Q: What is the target, and where is the site?

A: It is an exonuclease domain-containing protein from Gammaproteobacteria. The site spans a strand and nearby helices and loops. All structures and binding effects here are computed, not measured, and may be mistaken.

Q: The target sequence is: MMKQCIQAFASAMFGRNKFRHDLRSKRVRDTSFAALDLELTSLDASTSQITSIGYVVGKAGRISLSSGGYHIIKTNADLGQSPVIHGLTQDILSEGEDLKDGLTALLRLCDKHILLFHNARLDLMALNSAFKRCQLPQIEITYIDTLQLALYQLNKQHQVLPNNSATLTVCRQRLDLPAFPAHNALDDALATLQLFFAQLNELGITPDDSLEALLHTKAVGKYQLG

The starting minibinder, our first template, is: MTERRELDADELIALFANGGVRKEDGEAVIDLNLVGDTGRRSSISFSVRKEDVDSSDPYLRRMIESQRPALSRVEIRPPR

In silico complex, binder last:
């Protein structure tokens, strides 16, 4: 038992040091980011199914329109309120891709990019559940949560904020970014990528800084899918 | 020299198709000035692979069209 506890402590410390070292080796200018957004049938992660996947790729403040993607996912799930919110009807979804094919495209994305999410928790839980259902290989991703970057900045200003003060729309308005459409996963992914580049500037993070410079924000994490 | 006007998707596609902005590493690049609701200026840079520029790609057109409502005004930098 004592040797196992010592080994567990050493392994955890080594893993934390490795993560910090990996971030230090990546300059912002050299890092490719992929903002990812999902449309889901429910806010309850245990029953929610993915109806669409949108992603947009960027590097050094430049957005690659050729490297993004938008996948409508075939689903038989009860749509509930989803069509009212995201406009994806049963007819549209019946012509969508198989979930496994859409998630396979994400495997290639995860291999080459640091993922960005606005409020990562729900999307990551939905992706994890979908990876397990499709029996895809386990992968570990590195991600940055733009909601957490916004909360970090607001906390530095000692502001007490209501819940929902860090929605994608509000965060963009605070940085004087133009309005955007609200219910398309591709539009939301693009809006998140734009927000992230603006947040780097607000934080004083230059292209020559490493990703380690973001570690203190608590917005950078690892997540195991599958 | 900068003209302020809203670009539609066809105008943006034509700018990429003509290579009138610049070419970097096999991609056409366009830089746009964004004007926020308070008048604050920022810039955005888009790139497109040259083989995708001929506007037949439905995902490229969809992405460009989705940005029209999100941008309040665009200033086009003159080509060099």

Would swapping it for a candidate with p.Ser42Thr and p.Tyr59Leu improve our hit?

A: Yes, a large predicted improvement, making this the template. Neither old residue has a steady contact. Binder Leu59 now rests on target Gly69, while binder Thr42 grazes target Leu177. Leucine may fit better than a bulky ring, but neither mutation is tested alone.

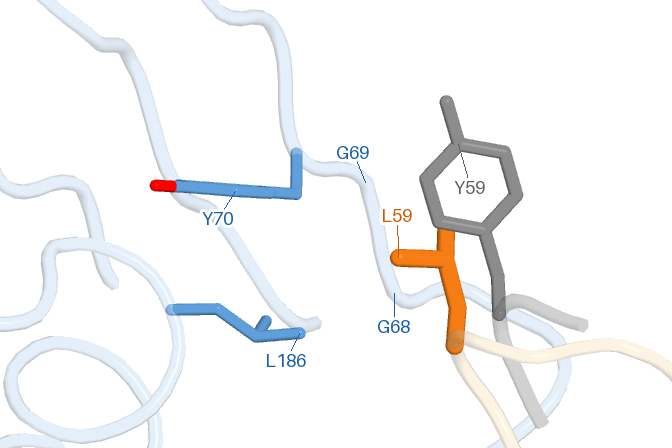
Binder p.Tyr59Leu, with the old side chain gray, the new one orange, and target Gly68, Gly69, Tyr70 and Leu186 blue. These views use one predicted model apiece and draw its polar contacts as dashes; the text goes by what most predictions agree on, which may be fewer bonds.

Q: Is the interaction likely to be reinforced by p.Val48Tyr?

A: Yes, the prediction is reinforcement, and the mutation is kept. Tyrosine only brushes target Leu65, where valine sits snugly, so the local contacts don't explain the gain.

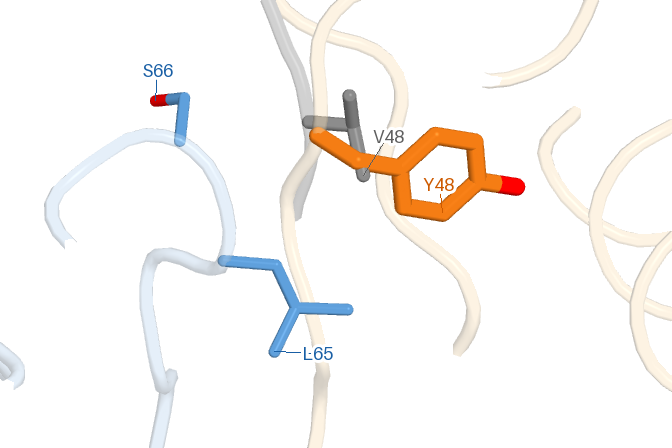
Binder p.Val48Tyr beside target Leu65 and Ser66.

Q: Would p.Thr38Ser, p.Ser45Pro and p.Arg49Tyr hurt the binder's grip?

A: Yes, predicted binding weakens sharply. Binder positions 38 and 49 lose packing against target Asp176 and Ser66, respectively, and position 45 loses its backbone hydrogen bond to target Gly61. Proline lacks an amide hydrogen, so it may disrupt the pairing of the strands.

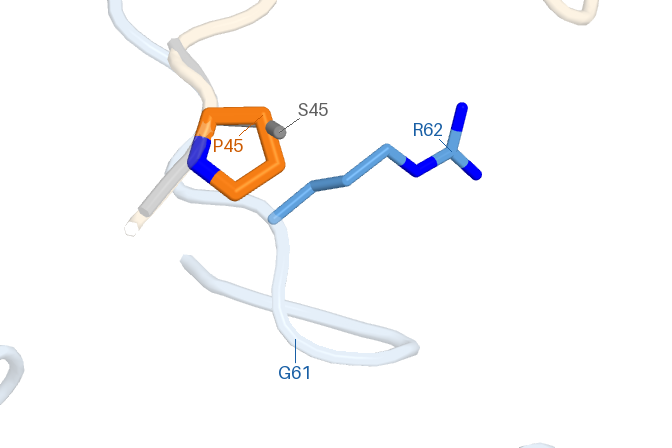
Binder p.Ser45Pro beside target Gly61 and Arg62.

Q: Would trading the template for the p.Ser43Pro candidate improve our hit?

A: Yes, a modelled improvement, and it carries forward. Serine has no steady contact, and proline just skims target Gly61. Elsewhere, binder Ile44 gains packing against target Phe197, and binder Glu27 a salt bridge to target Arg62, suggesting that proline helps by shaping the strand.

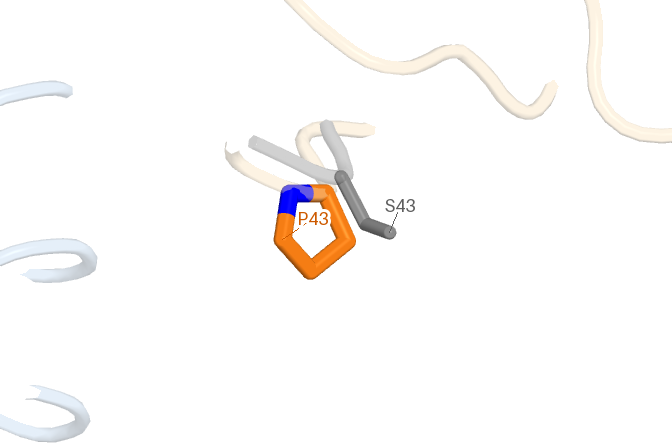
Close-up of binder p.Ser43Pro.

Q: Are p.Tyr48Val, p.Arg49Ser and p.Asp52Ser likely to reinforce the interaction?

A: Yes, it is predicted to strengthen, and this becomes the template. Binder Val48 again nestles against target Leu65. Binder Ser49 trades arginine's packing for an extra hydrogen bond to target Ser66, while position 52 keeps its own. Small polar groups may suit this spot, though the credit cannot be divided.

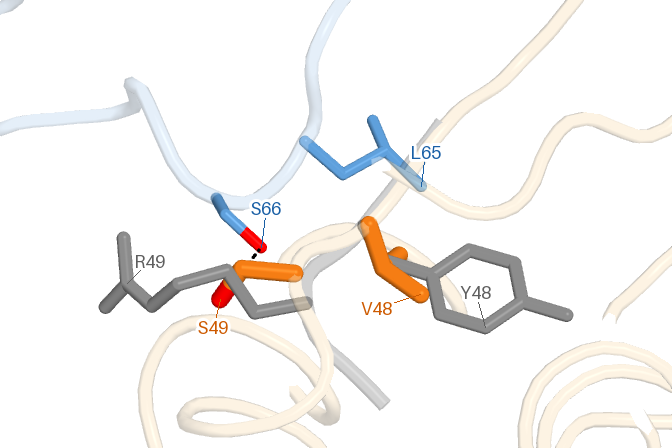
Binder p.Arg49Ser and p.Tyr48Val beside target Leu65 and Ser66.

Q: Would p.Val29Ile, p.Leu59Tyr and p.Arg62Gln loosen the grip?

A: Yes, computed binding is far weaker. Binder position 29 still meets target Arg62, but position 59 loses target Gly69 and Leu186. Replacing the binder's own Arg62 removes a hydrogen bond to target Asn184 and a salt bridge to target Asp187. Both helix mutations plausibly contribute.

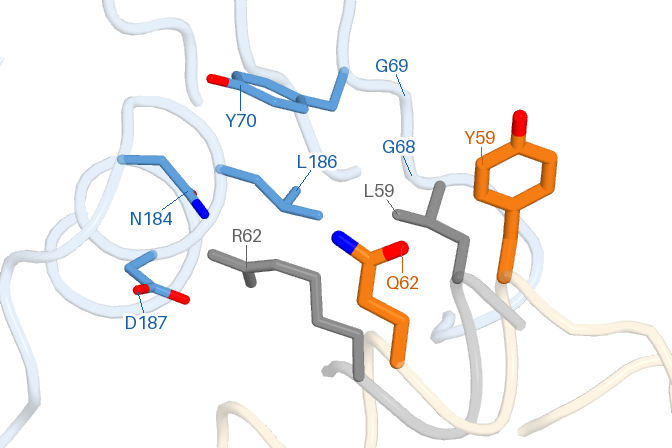
Binder p.Leu59Tyr and p.Arg62Gln near target Gly69, Asn184, Leu186 and Asp187.

Q: Would a candidate with p.Phe46Gln and p.Arg62Phe improve on the template?

A: No, a large predicted setback. Binder Gln46 keeps target Leu65 but loses target Ile63, and binder Phe62 cannot replace arginine's bonds to target Asn184 and Asp187. Both look mismatched: a polar group on a greasy patch, and a greasy ring by polar partners.

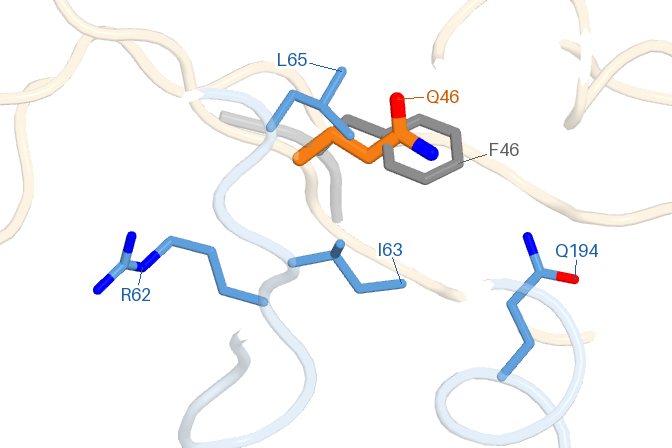
Binder p.Phe46Gln among target Arg62, Ile63, Leu65 and Gln194.

Q: Is p.Pro69Ile likely to strengthen the interaction?

A: No, it is expected to undermine it. Proline, in the binder's third helix, lies against target Ala179, which isoleucine hardly reaches. The compact ring probably fits this target loop better.

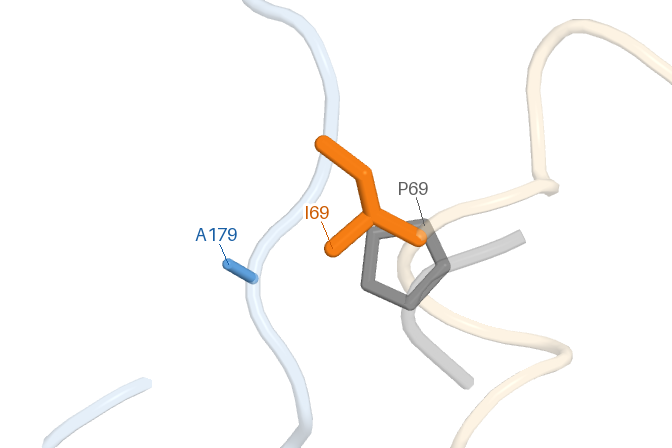
Binder p.Pro69Ile beside target Ala179.

Q: Would p.Glu27Asp, p.Ser52Ala and p.Gln67Tyr hurt the grip?

A: Yes, modelled binding weakens. The shorter binder Asp27 loses a salt bridge to target Arg62 and a hydrogen bond to target Ser64. Binder Ala52 and Tyr67 give up hydrogen bonds to target Ser66 and Gln194, respectively. Tyrosine's new packing against target Phe180 apparently cannot compensate.

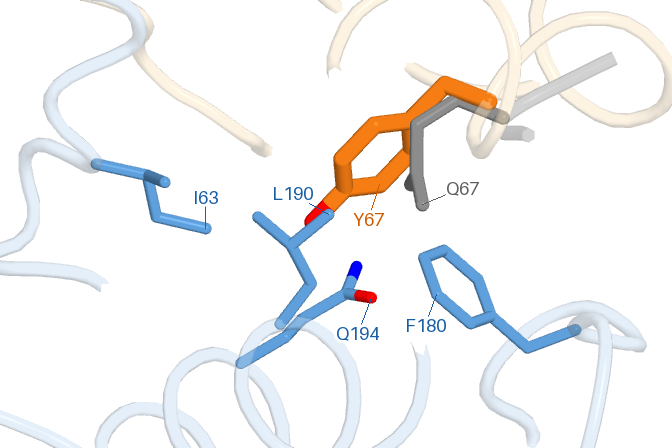
Binder p.Gln67Tyr among target Ile63, Phe180, Leu190 and Gln194.

Q: Would adopting p.Val29Trp, p.Leu34Phe and p.Phe46Met improve our hit?

A: No, a computed setback. All three strand positions keep their partners, and binder Phe34 adds target Gln194. The cost may be indirect: binder Asp25 loses its salt bridge to target Lys59, and binder Ile44 parts from target Phe197.

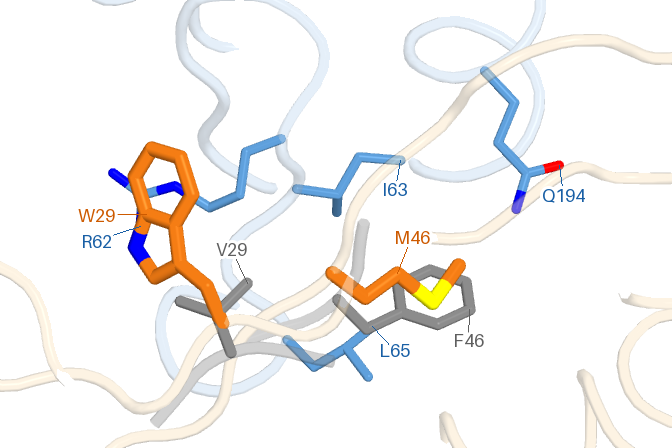
Binder p.Phe46Met and p.Val29Trp near target Arg62, Ile63, Leu65 and Gln194.

Q: Is the interaction likely to be reinforced by p.Thr42Ala?

A: No, the prediction leaves it about as is, and threonine stays. Threonine lies against target Leu177 and Ala198, while alanine only grazes the former. That packing seems dispensable, hinting that binder Leu59 matters more in the first candidate.

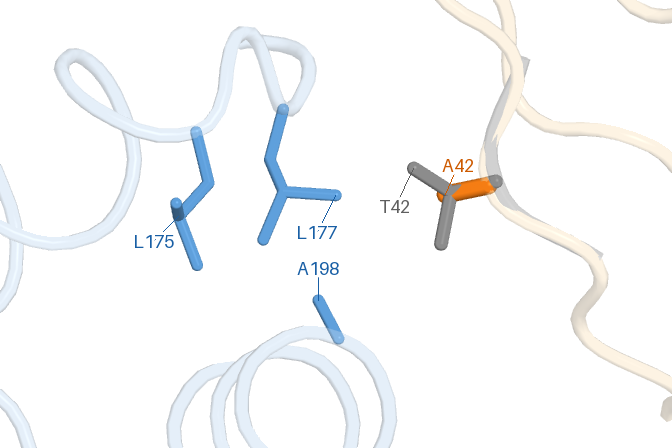
Binder p.Thr42Ala near target Leu175, Leu177 and Ala198.

Q: Would p.Asp37Arg and p.Thr38Phe weaken the binder's hold?

A: No, binding is expected to hold steady, and the template stands. Threonine's side-chain hydrogen bond to target Asp176 goes, but both loop positions keep their backbone bonds to it, and binder Gly39 adds another. Reliance on the backbone may explain the tolerance.

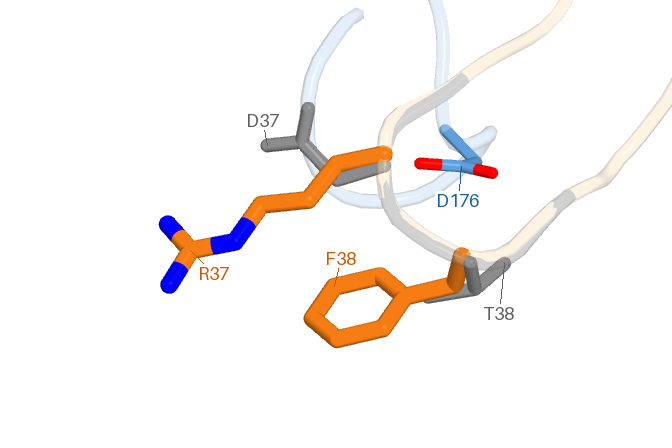
Binder p.Thr38Phe and p.Asp37Arg beside target Asp176.

Q: Would swapping the template for the p.Leu34Ile candidate improve our hit?

A: No, it is predicted to be a lateral change, so leucine remains. Both side chains rest on target Pro178, and their similar size and greasiness probably make them interchangeable.

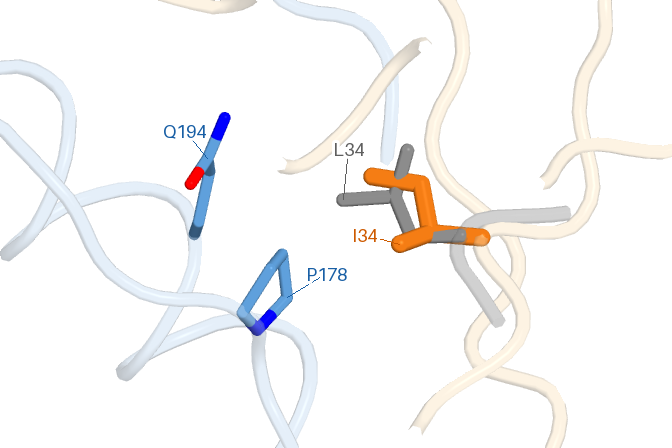
Binder p.Leu34Ile near target Pro178 and Gln194.

Q: Are p.Phe46Leu, p.Ser52Thr and p.Ser66Met likely to reinforce the interaction?

A: No, the modelled interaction is severely undermined. Binder Leu46 loses target Ile63, though binder Thr52 retains the hydrogen bond to target Ser66. Binder position 66 shifts from target Pro181 to Leu186, and binder Arg62 loses its salt bridge to target Asp187. Methionine's bulk may displace the helix, but its effect is not isolated.

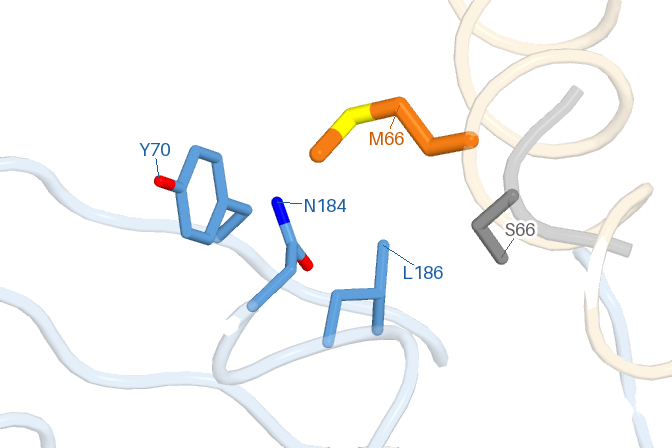
Binder p.Ser66Met near target Tyr70, Asn184 and Leu186, with the old binder overlaid on the new pose.

Q: Would p.Thr2Ile, p.Ile44Leu and p.Pro69Phe hurt the grip?

A: Yes, predicted binding weakens. Binder position 2 has no steady contact either way. Binder Ile44 fits against target Gln194 and Phe197, whereas leucine merely brushes target Gly61 and Gln194. Binder position 69 exchanges target Ala179 for Pro181. Either change in fit could be responsible.

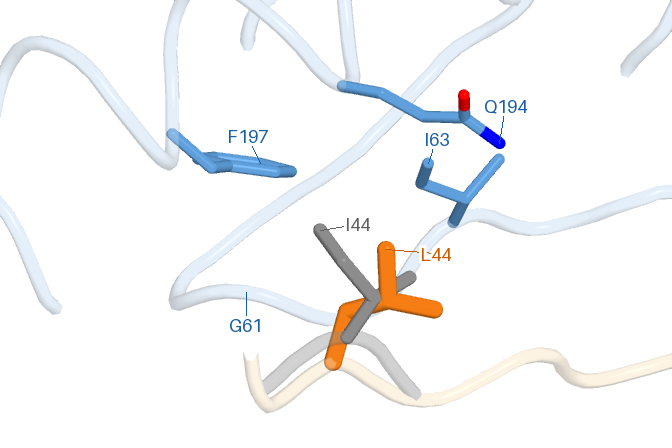
Binder p.Ile44Leu among target Gly61, Ile63, Gln194 and Phe197.

Q: Which candidate ranks best overall?

A: The fifth, carrying p.Ser42Thr, p.Ser43Pro, p.Arg49Ser, p.Asp52Ser and p.Tyr59Leu. It is predicted to bind far better than the start, with a confidently modelled interface.

Its sequence is: MTERRELDADELIALFANGGVRKEDGEAVIDLNLVGDTGRRTPISFSVSKESVDSSDPLLRRMIESQRPALSRVEIRPPR

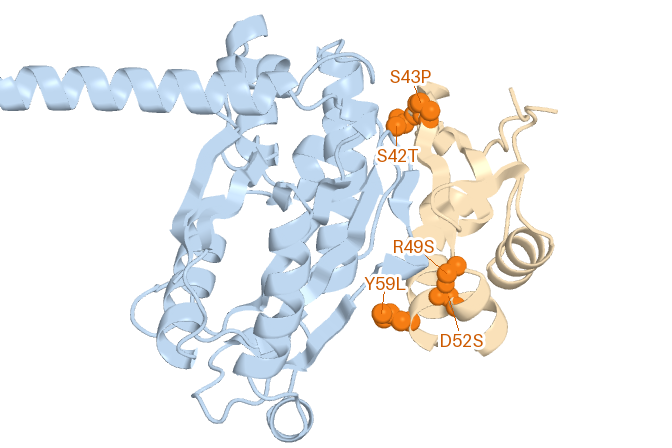
The final complex, with the target pale blue, the binder pale orange, and side chains that differ from the start as orange spheres.

Q: What does this target want from a binder?

A: The predictions favor a binder strand whose Ser45 and Ser47 pair with the backbone of target Gly61, Ile63 and Leu65, alongside binder Pro43 and hydrophobic Ile44 and Phe46. In the binder's third helix, they favor Leu59 for packing, positive Arg62 facing target Asp187, small Ser66, hydrogen-bonding Gln67 and compact Pro69. Acidic binder residues 24, 25 and 27 complement target Lys59 and Arg62, while serines at 49 and 52 suit target Ser66.

Binder positions 34, 37, 38 and 42 show some latitude. The predictions discourage proline at 45, losing the ring at 46 or the charge at 62, and bulkier residues at 59, 66 or 69, though of these only position 69 is tested alone.